# Fitting a minibinder to a bacterial immunity protein

A phenylalanine on a helix, with a methionine one turn away, marks this site on a contact-dependent growth inhibition system immunity protein from Alphaproteobacteria.

Target sequence: MSTSNHIDRFKTLQELEGEDWGDPETAETPMIGRVLALRRKPLHTLSDGEVRLAIGQKVSLPYLLELAIERLRLDPLIEGDYYPGDVLSALVHLDEEDWHGKDDLRAELTKLFRKAMKQSTDDAQAFRKSLELPPNGHRMN

Starting minibinder: MDLNEEVLKEIEELIKKLSKTDDEKEKKRYYYKLIIAIDFIEANGDEESLKKLEEYKEELFKDEEFRKFYKKR

Predicted structure:
Amino acid sequence: MSTSNHIDRFKTLQELEGEDWGDPETAETPMIGRVLALRRKPLHTLSDGEVRLAIGQKVSLPYLLELAIERLRLDPLIEGDYYPGDVLSALVHLDEEDWHGKDDLRAELTKLFRKAMKQSTDDAQAFRKSLELPPNGHRMN
Amino acid sequence: MDLNEEVLKEIEELIKKLSKTDDEKEKKRYYYKLIIAIDFIEANGDEESLKKLEEYKEELFKDEEFRKFYKKR
């Protein structure tokens, strides 16, 4: 059963999970450092790039799946750090097990993916919409 | 039509659009859509879909600029 409506967006992943993964300053790689750092940020402040990174590393999926789908509803082609749609691609690479208890979100992802693919005649318009949104897509919170 | 078939048809259509455009911004948008579509089939495709995808990828990877975008993902 989903409890997504009760996730406090002002809390950090560290607070929500009750786990401290360590200090970003001690990270062996920039990527590890980014993961450690984003776990200490309130959810609503996470950039689309941070959301994409954490999903790609399968970090805190019960919380981040909700956040990512929420942002994709506004624009399924949001760009994290690499290209328009890279957040969508990260979600597509998740396994069936990663969606445990989130069947409604997985079904919604399928609809959002179809929307993204069927916009081929409107590619320029979809791109312009992404330019008009705030850089991190946090307008709804 | 199932989603794999929809996505494969979109890949074919994007390849055709690439061959007909000289606008660099349009080409980039088609590249990004192709990357997402390829990712979908690689993650969700059955054996037949993956075989078709490989044929499209062989054609696409002849384009050095596309390889650069694909490599970044």

All structures and outcomes here are a model's predictions, plausible but untested by experiment.

The binder has 73 residues, and every higher number below belongs to the target. Initially, V7 on its first helix and I36 and F40 on its second meet that phenylalanine, F113. Each candidate applies swaps to the reference, the best design so far.

## Candidate 1

Do E10D, F40E and A43I help or hurt?

They are predicted to hurt badly. No reliable binding pose emerges. F40 lies against the target's V92 and F113 in the reference, so glutamate probably puts a charge on a greasy surface, though the other swaps may contribute.

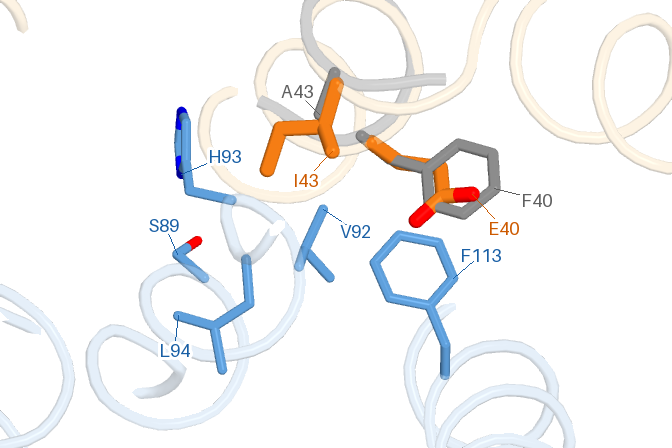
F40E and A43I, overlaid on the earlier pose near V92 and F113, with old side chains gray, new ones orange and target residues blue. In every panel, a dashed line is a polar contact in that particular model; the description keeps to bonds found in a majority of the models.

## Candidate 2

How would binding shift with E10K, Y32L, F40L and R73F?

It is predicted to weaken sharply. The binder cannot be placed with confidence. The swaps alter E10, hydrogen-bonded to S120, along with Y32 and R73 against Y83 and F40 against F113, so the cause cannot be isolated.

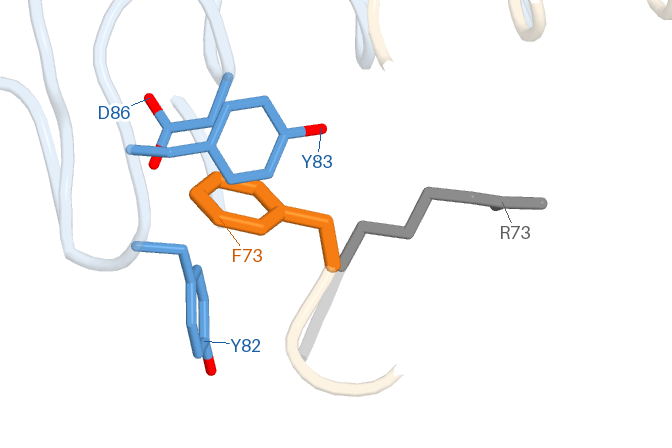
R73F, overlaid on the earlier pose near target Y82 and Y83.

## Candidate 3

Is the combination R29F, Y32R, I35Y and D39R beneficial, detrimental or neutral?

Strongly detrimental, by prediction. The pose becomes uncertain. In the reference, Y32 and I35 rest on the target's loop residue Y83, and D39 hydrogen-bonds to S89. Long, positive arginines may fit poorly here.

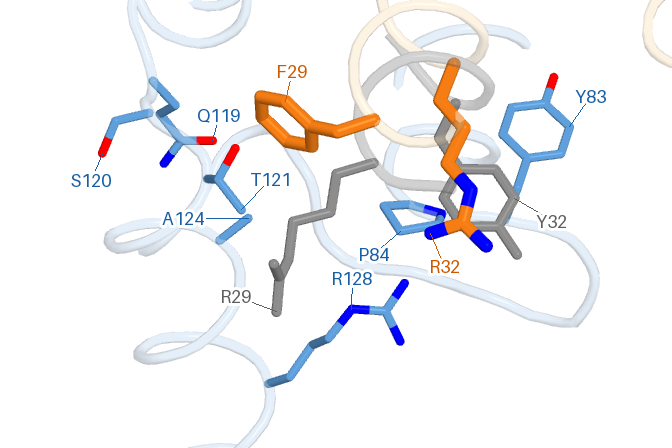
R29F and Y32R with target Y83, P84 and S120.

## Candidate 4

Would one anticipate weaker binding with E10Y, R29Y, Y30F and I35V?

No, comparable binding is predicted, and the reference stays. Y10 trades the S120 hydrogen bond for packing against M117 and K118, and Y29 reaches F127, while the shorter V35 only grazes Y83. Gains and losses may cancel.

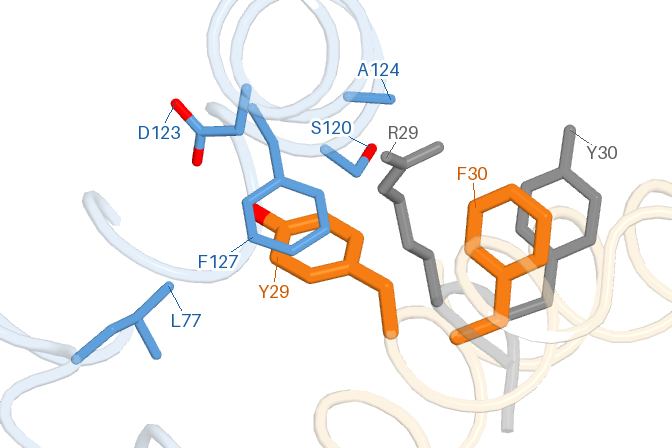
R29Y and Y30F with target D123 and F127.

## Candidate 5

Do E6Y, Y30N and D39R help or hurt?

They are expected to hurt greatly. No dependable complex is found. Tyrosine cannot reproduce E6's salt bridge to R114, and arginine reverses the charge beside S89 and H93. Either could be responsible.

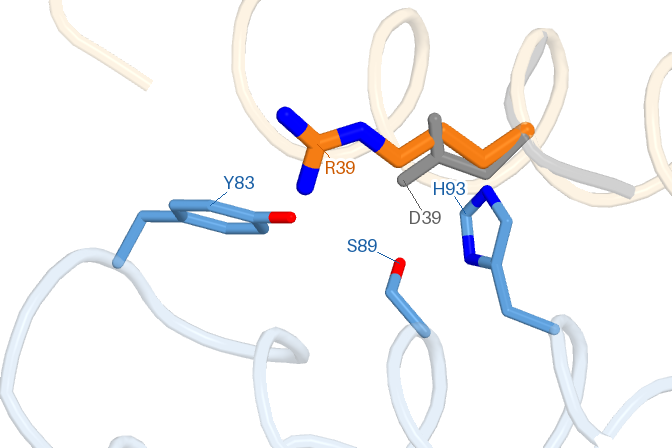
D39R, overlaid on the earlier pose near target S89 and H93.

## Candidate 6

How would binding shift with Y32R, K33H and A37G?

It is predicted to fall steeply. The binder's placement is unresolved. Histidine may be too short to reach the target backbone at A116 as K33 does, glycine may loosen the second helix, and Y32's ring is gone.

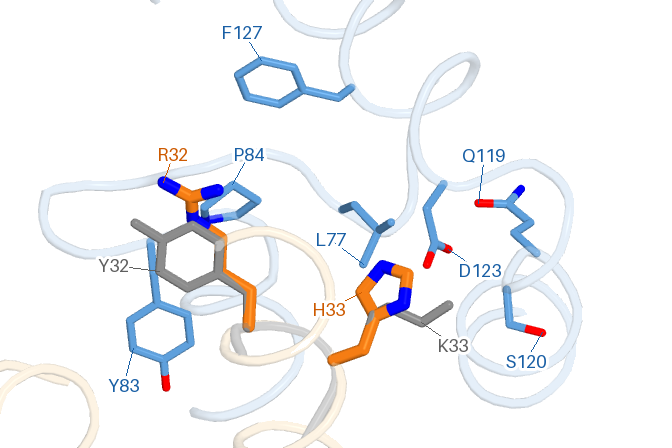
K33H and Y32R, overlaid on the earlier pose near target P84 and Q119.

## Candidate 7

Which label suits D2S, F40L and N44H: beneficial, detrimental or neutral?

Beneficial, by prediction, and this becomes the reference. L40 still lies against V92 and F113, so an aromatic ring appears unnecessary. H44 brushes V92 and R106, while S2 has no lasting contact. Elsewhere, E10 gains packing against F113 and M117, and E6 replaces L3 in packing against R114. No single swap can take the credit.

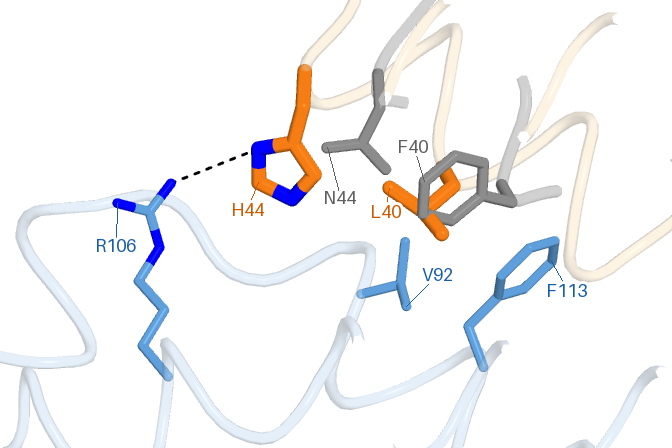
F40L and N44H with target V92, R106 and F113.

## Candidate 8

Would one anticipate weaker binding with V7N, K33Y and A43E?

Yes, much weaker binding is predicted. No trustworthy pose remains. Polar groups replace nonpolar ones facing F113 and V92, and tyrosine removes the amine that bonds to M117's backbone. Each is plausibly costly.

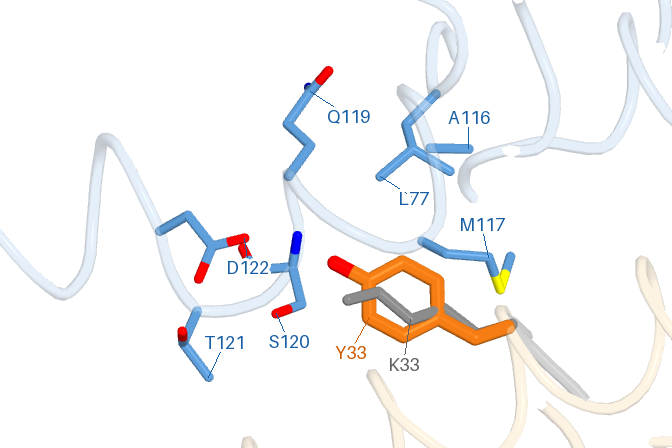
K33Y, overlaid on the earlier pose near target A116 and M117.

## Candidate 9

Do E6D and R29K help or hurt?

They are predicted to hurt badly, although both preserve charge. D6 keeps the salt bridge to R114 but loses its packing there, and K29, like the arginine, only skims the target loop around S120. These small changes do not explain so large a drop.

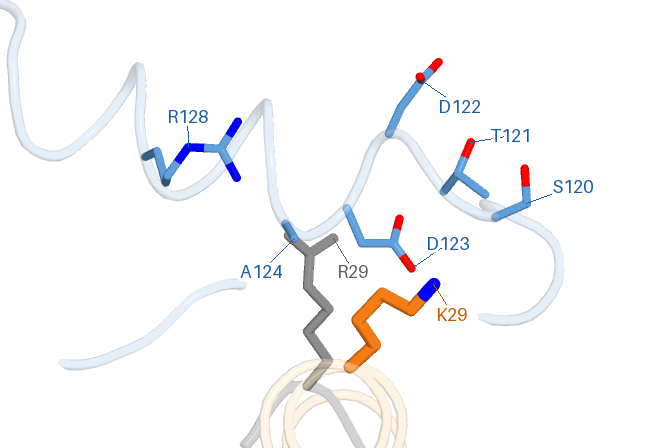
R29K with target S120, T121 and D122.

## Candidate 10

How would binding shift with E26R, Y32L, K33V and L40A?

It is expected to weaken greatly. The binder finds no convincing position. Valine's side chain cannot make K33's hydrogen bond, and alanine probably leaves a gap where L40 meets V92 and F113.

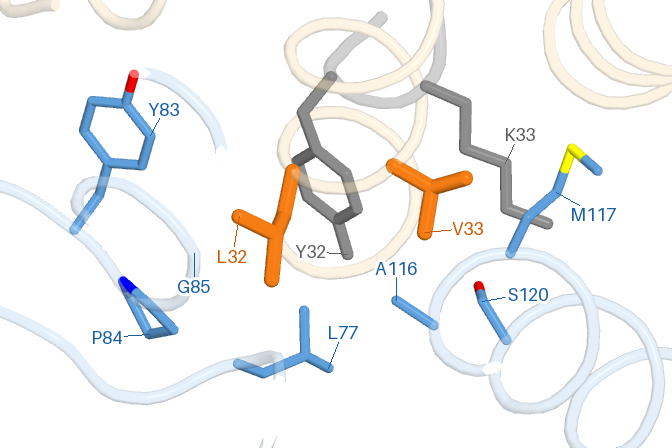
K33V and Y32L with target P84 and M117.

## Candidate 11

Is the pair K17E and R29H beneficial, detrimental or neutral?

Strongly beneficial, by prediction, and both swaps enter the reference. Where arginine only brushes the target loop, H29 hydrogen-bonds to Q119's backbone and nestles against S120 and T121. The binder's K25 also reaches T121. The compact ring is the likelier cause, since E17 makes no steady contact, but an indirect charge effect is possible.

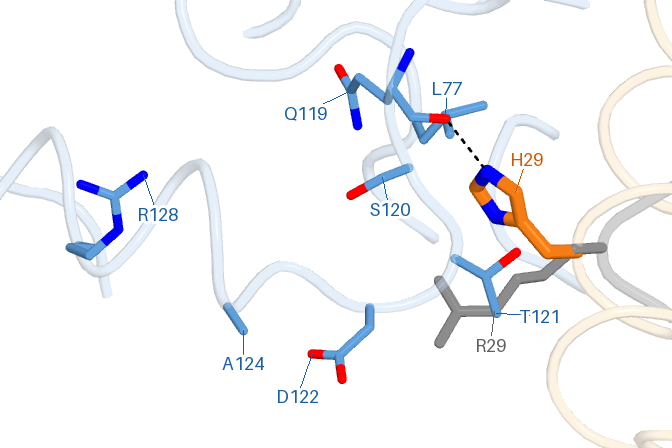
R29H with target Q119, S120 and T121.

## Candidate 12

Would one anticipate weaker binding with E26I and K28Y?

No, similar binding is predicted, and neither swap is kept. The pose shifts, with I26 meeting F127 and Y28 meeting P84. H29 loses its hold on Q119 and T121, which may offset the new packing.

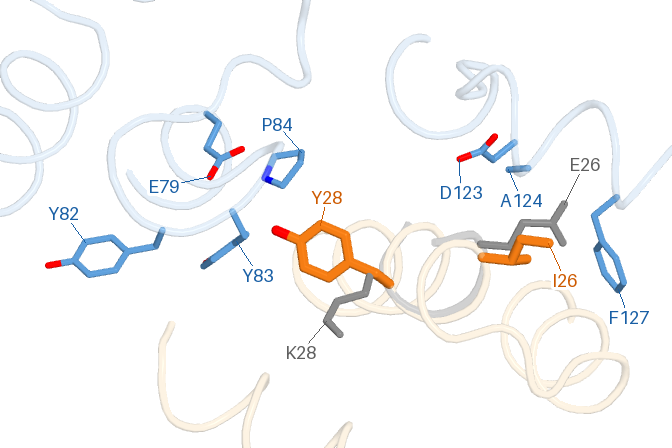
E26I and K28Y near target P84 and F127, with the old binder overlaid on the new pose.

## Candidate 13

Do L14M, Y32V, H44D and R73V help or hurt?

They are predicted to hurt severely. The complex is poorly defined. Short valines may fail to cover Y83 as Y32 and R73 do, and aspartate probably cannot replace the hydrogen bond that H44 now makes to V92's backbone.

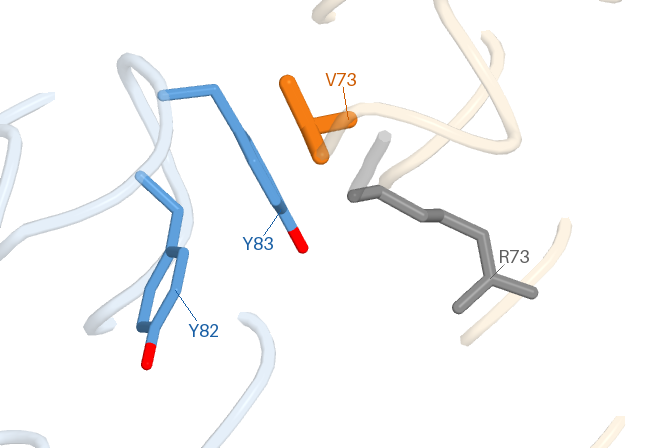
R73V, overlaid on the earlier pose near target Y82 and Y83.

## Candidate 14

How would binding shift with E6A, Y32E, D39S and L40Q?

It is predicted to weaken markedly. No pose is credible. Alanine cannot form a salt bridge with R114, serine may not reach S89, and glutamine brings a polar amide to V92 and F113. The damage may be shared.

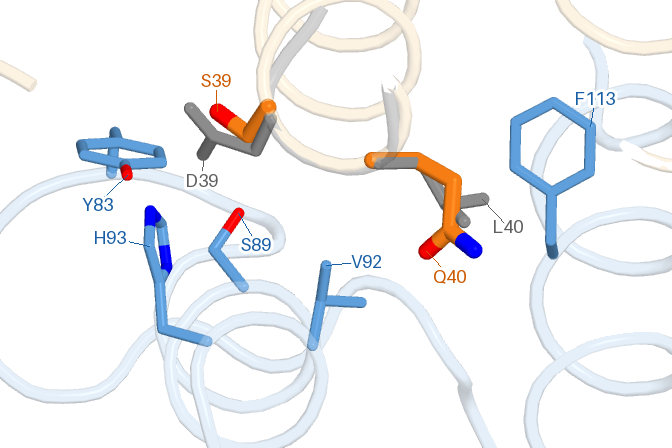
L40Q and D39S, overlaid on the earlier pose near target S89, V92 and F113.

## Candidate 15

Which label suits L3Q and K33E: beneficial, detrimental or neutral?

Highly detrimental, as modelled. The binder has no reliable placement. L3 only grazes T110, whereas K33 hydrogen-bonds to the backbone of M117 and Q119. Glutamate cannot donate such bonds, making K33E the stronger suspect.

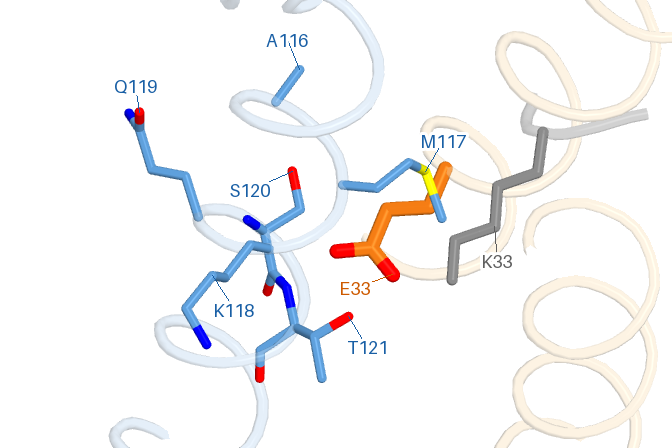
K33E with target M117 and Q119.

## Candidate 16

Would one anticipate weaker binding with V7T, E26I, H29Y and Y32P?

Yes, far weaker binding is predicted. I26 and Y29 gain packing around F127, but T7 and E10 loosen from F113, and K33 loses its bond to M117's backbone. Proline may also distort the second helix. New contacts at the rim apparently cannot compensate.

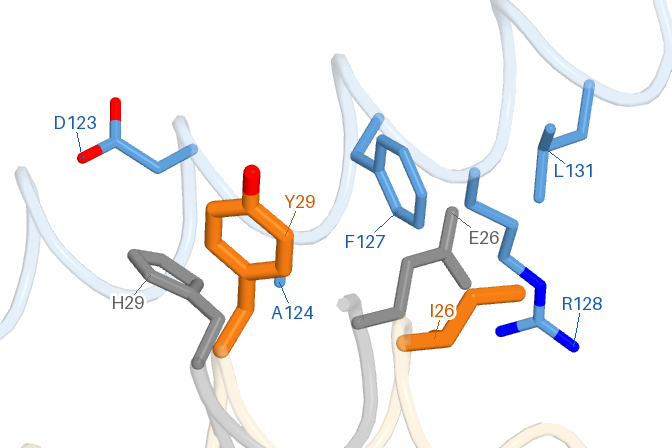
H29Y and E26I near target A124, F127 and L131, with the old binder overlaid on the new pose.

## Candidate 17

Do E10L, D23S, Y32S and I36V help or hurt?

They are predicted to help, and all are kept. L10 offers F113 and M117 a nonpolar partner in place of an acid. S32 gives up Y83 but hydrogen-bonds to P84's backbone, and V36 adds G85 and M117 while retaining L88 and F113. S23 has no steady contact. A closer, greasier fit may explain the gain, though the swaps are not tested separately.

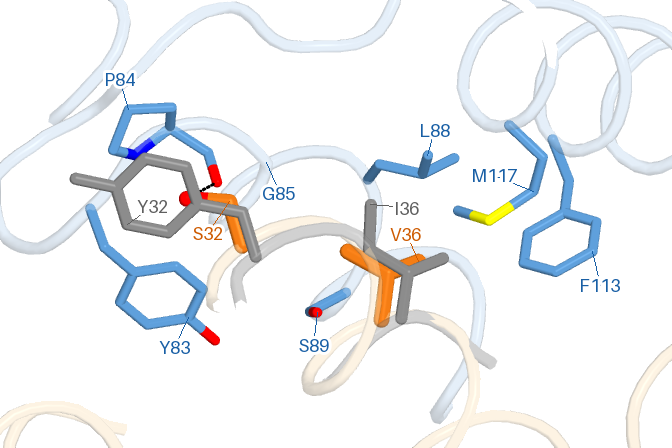
I36V and Y32S with target P84, L88, F113 and M117.

## What does this target want from a binder?

The best design is candidate 17, predicted to bind far better than the start. It carries D2S, E10L, K17E, D23S, R29H, Y32S, I36V, F40L and N44H.

Final sequence: MSLNEEVLKLIEELIKELSKTDSEKEKKHYYSKLIVAIDLIEAHGDEESLKKLEEYKEELFKDEEFRKFYKKR

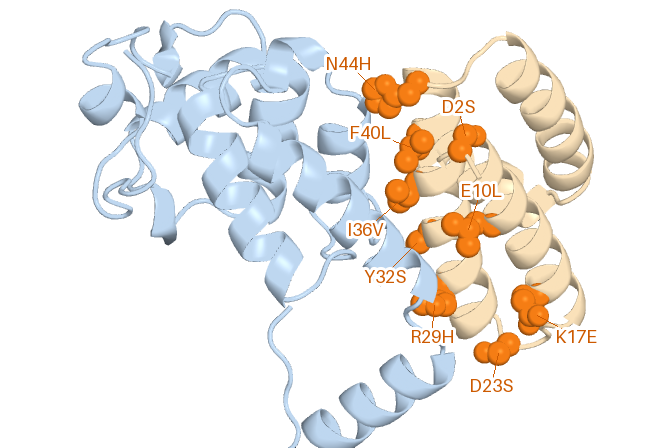
The final complex, with the target pale blue, the binder pale orange and side chains that differ from the start as orange spheres.

The predictions favor a nonpolar cluster around the target's F113, supplied by binder V7, L10, V36, A37 and L40, with L10 and V36 also covering M117. Around it, they favor side chains that hydrogen-bond to the target's backbone: H29 to Q119, S32 to P84, K33 to M117 and Q119, and H44 to V92. Binder acids E6 and D39 pair with R114 and S89 respectively, while I35, F69 and R73 rest against Y83.

They disfavor replacing K33 or D39, placing polar residues at 7 or 40, and shrinking 40 to alanine, although these lessons come from grouped swaps. Extra packing toward the target's F127 brings no predicted net gain in any candidate, and even swaps that preserve charge can be costly.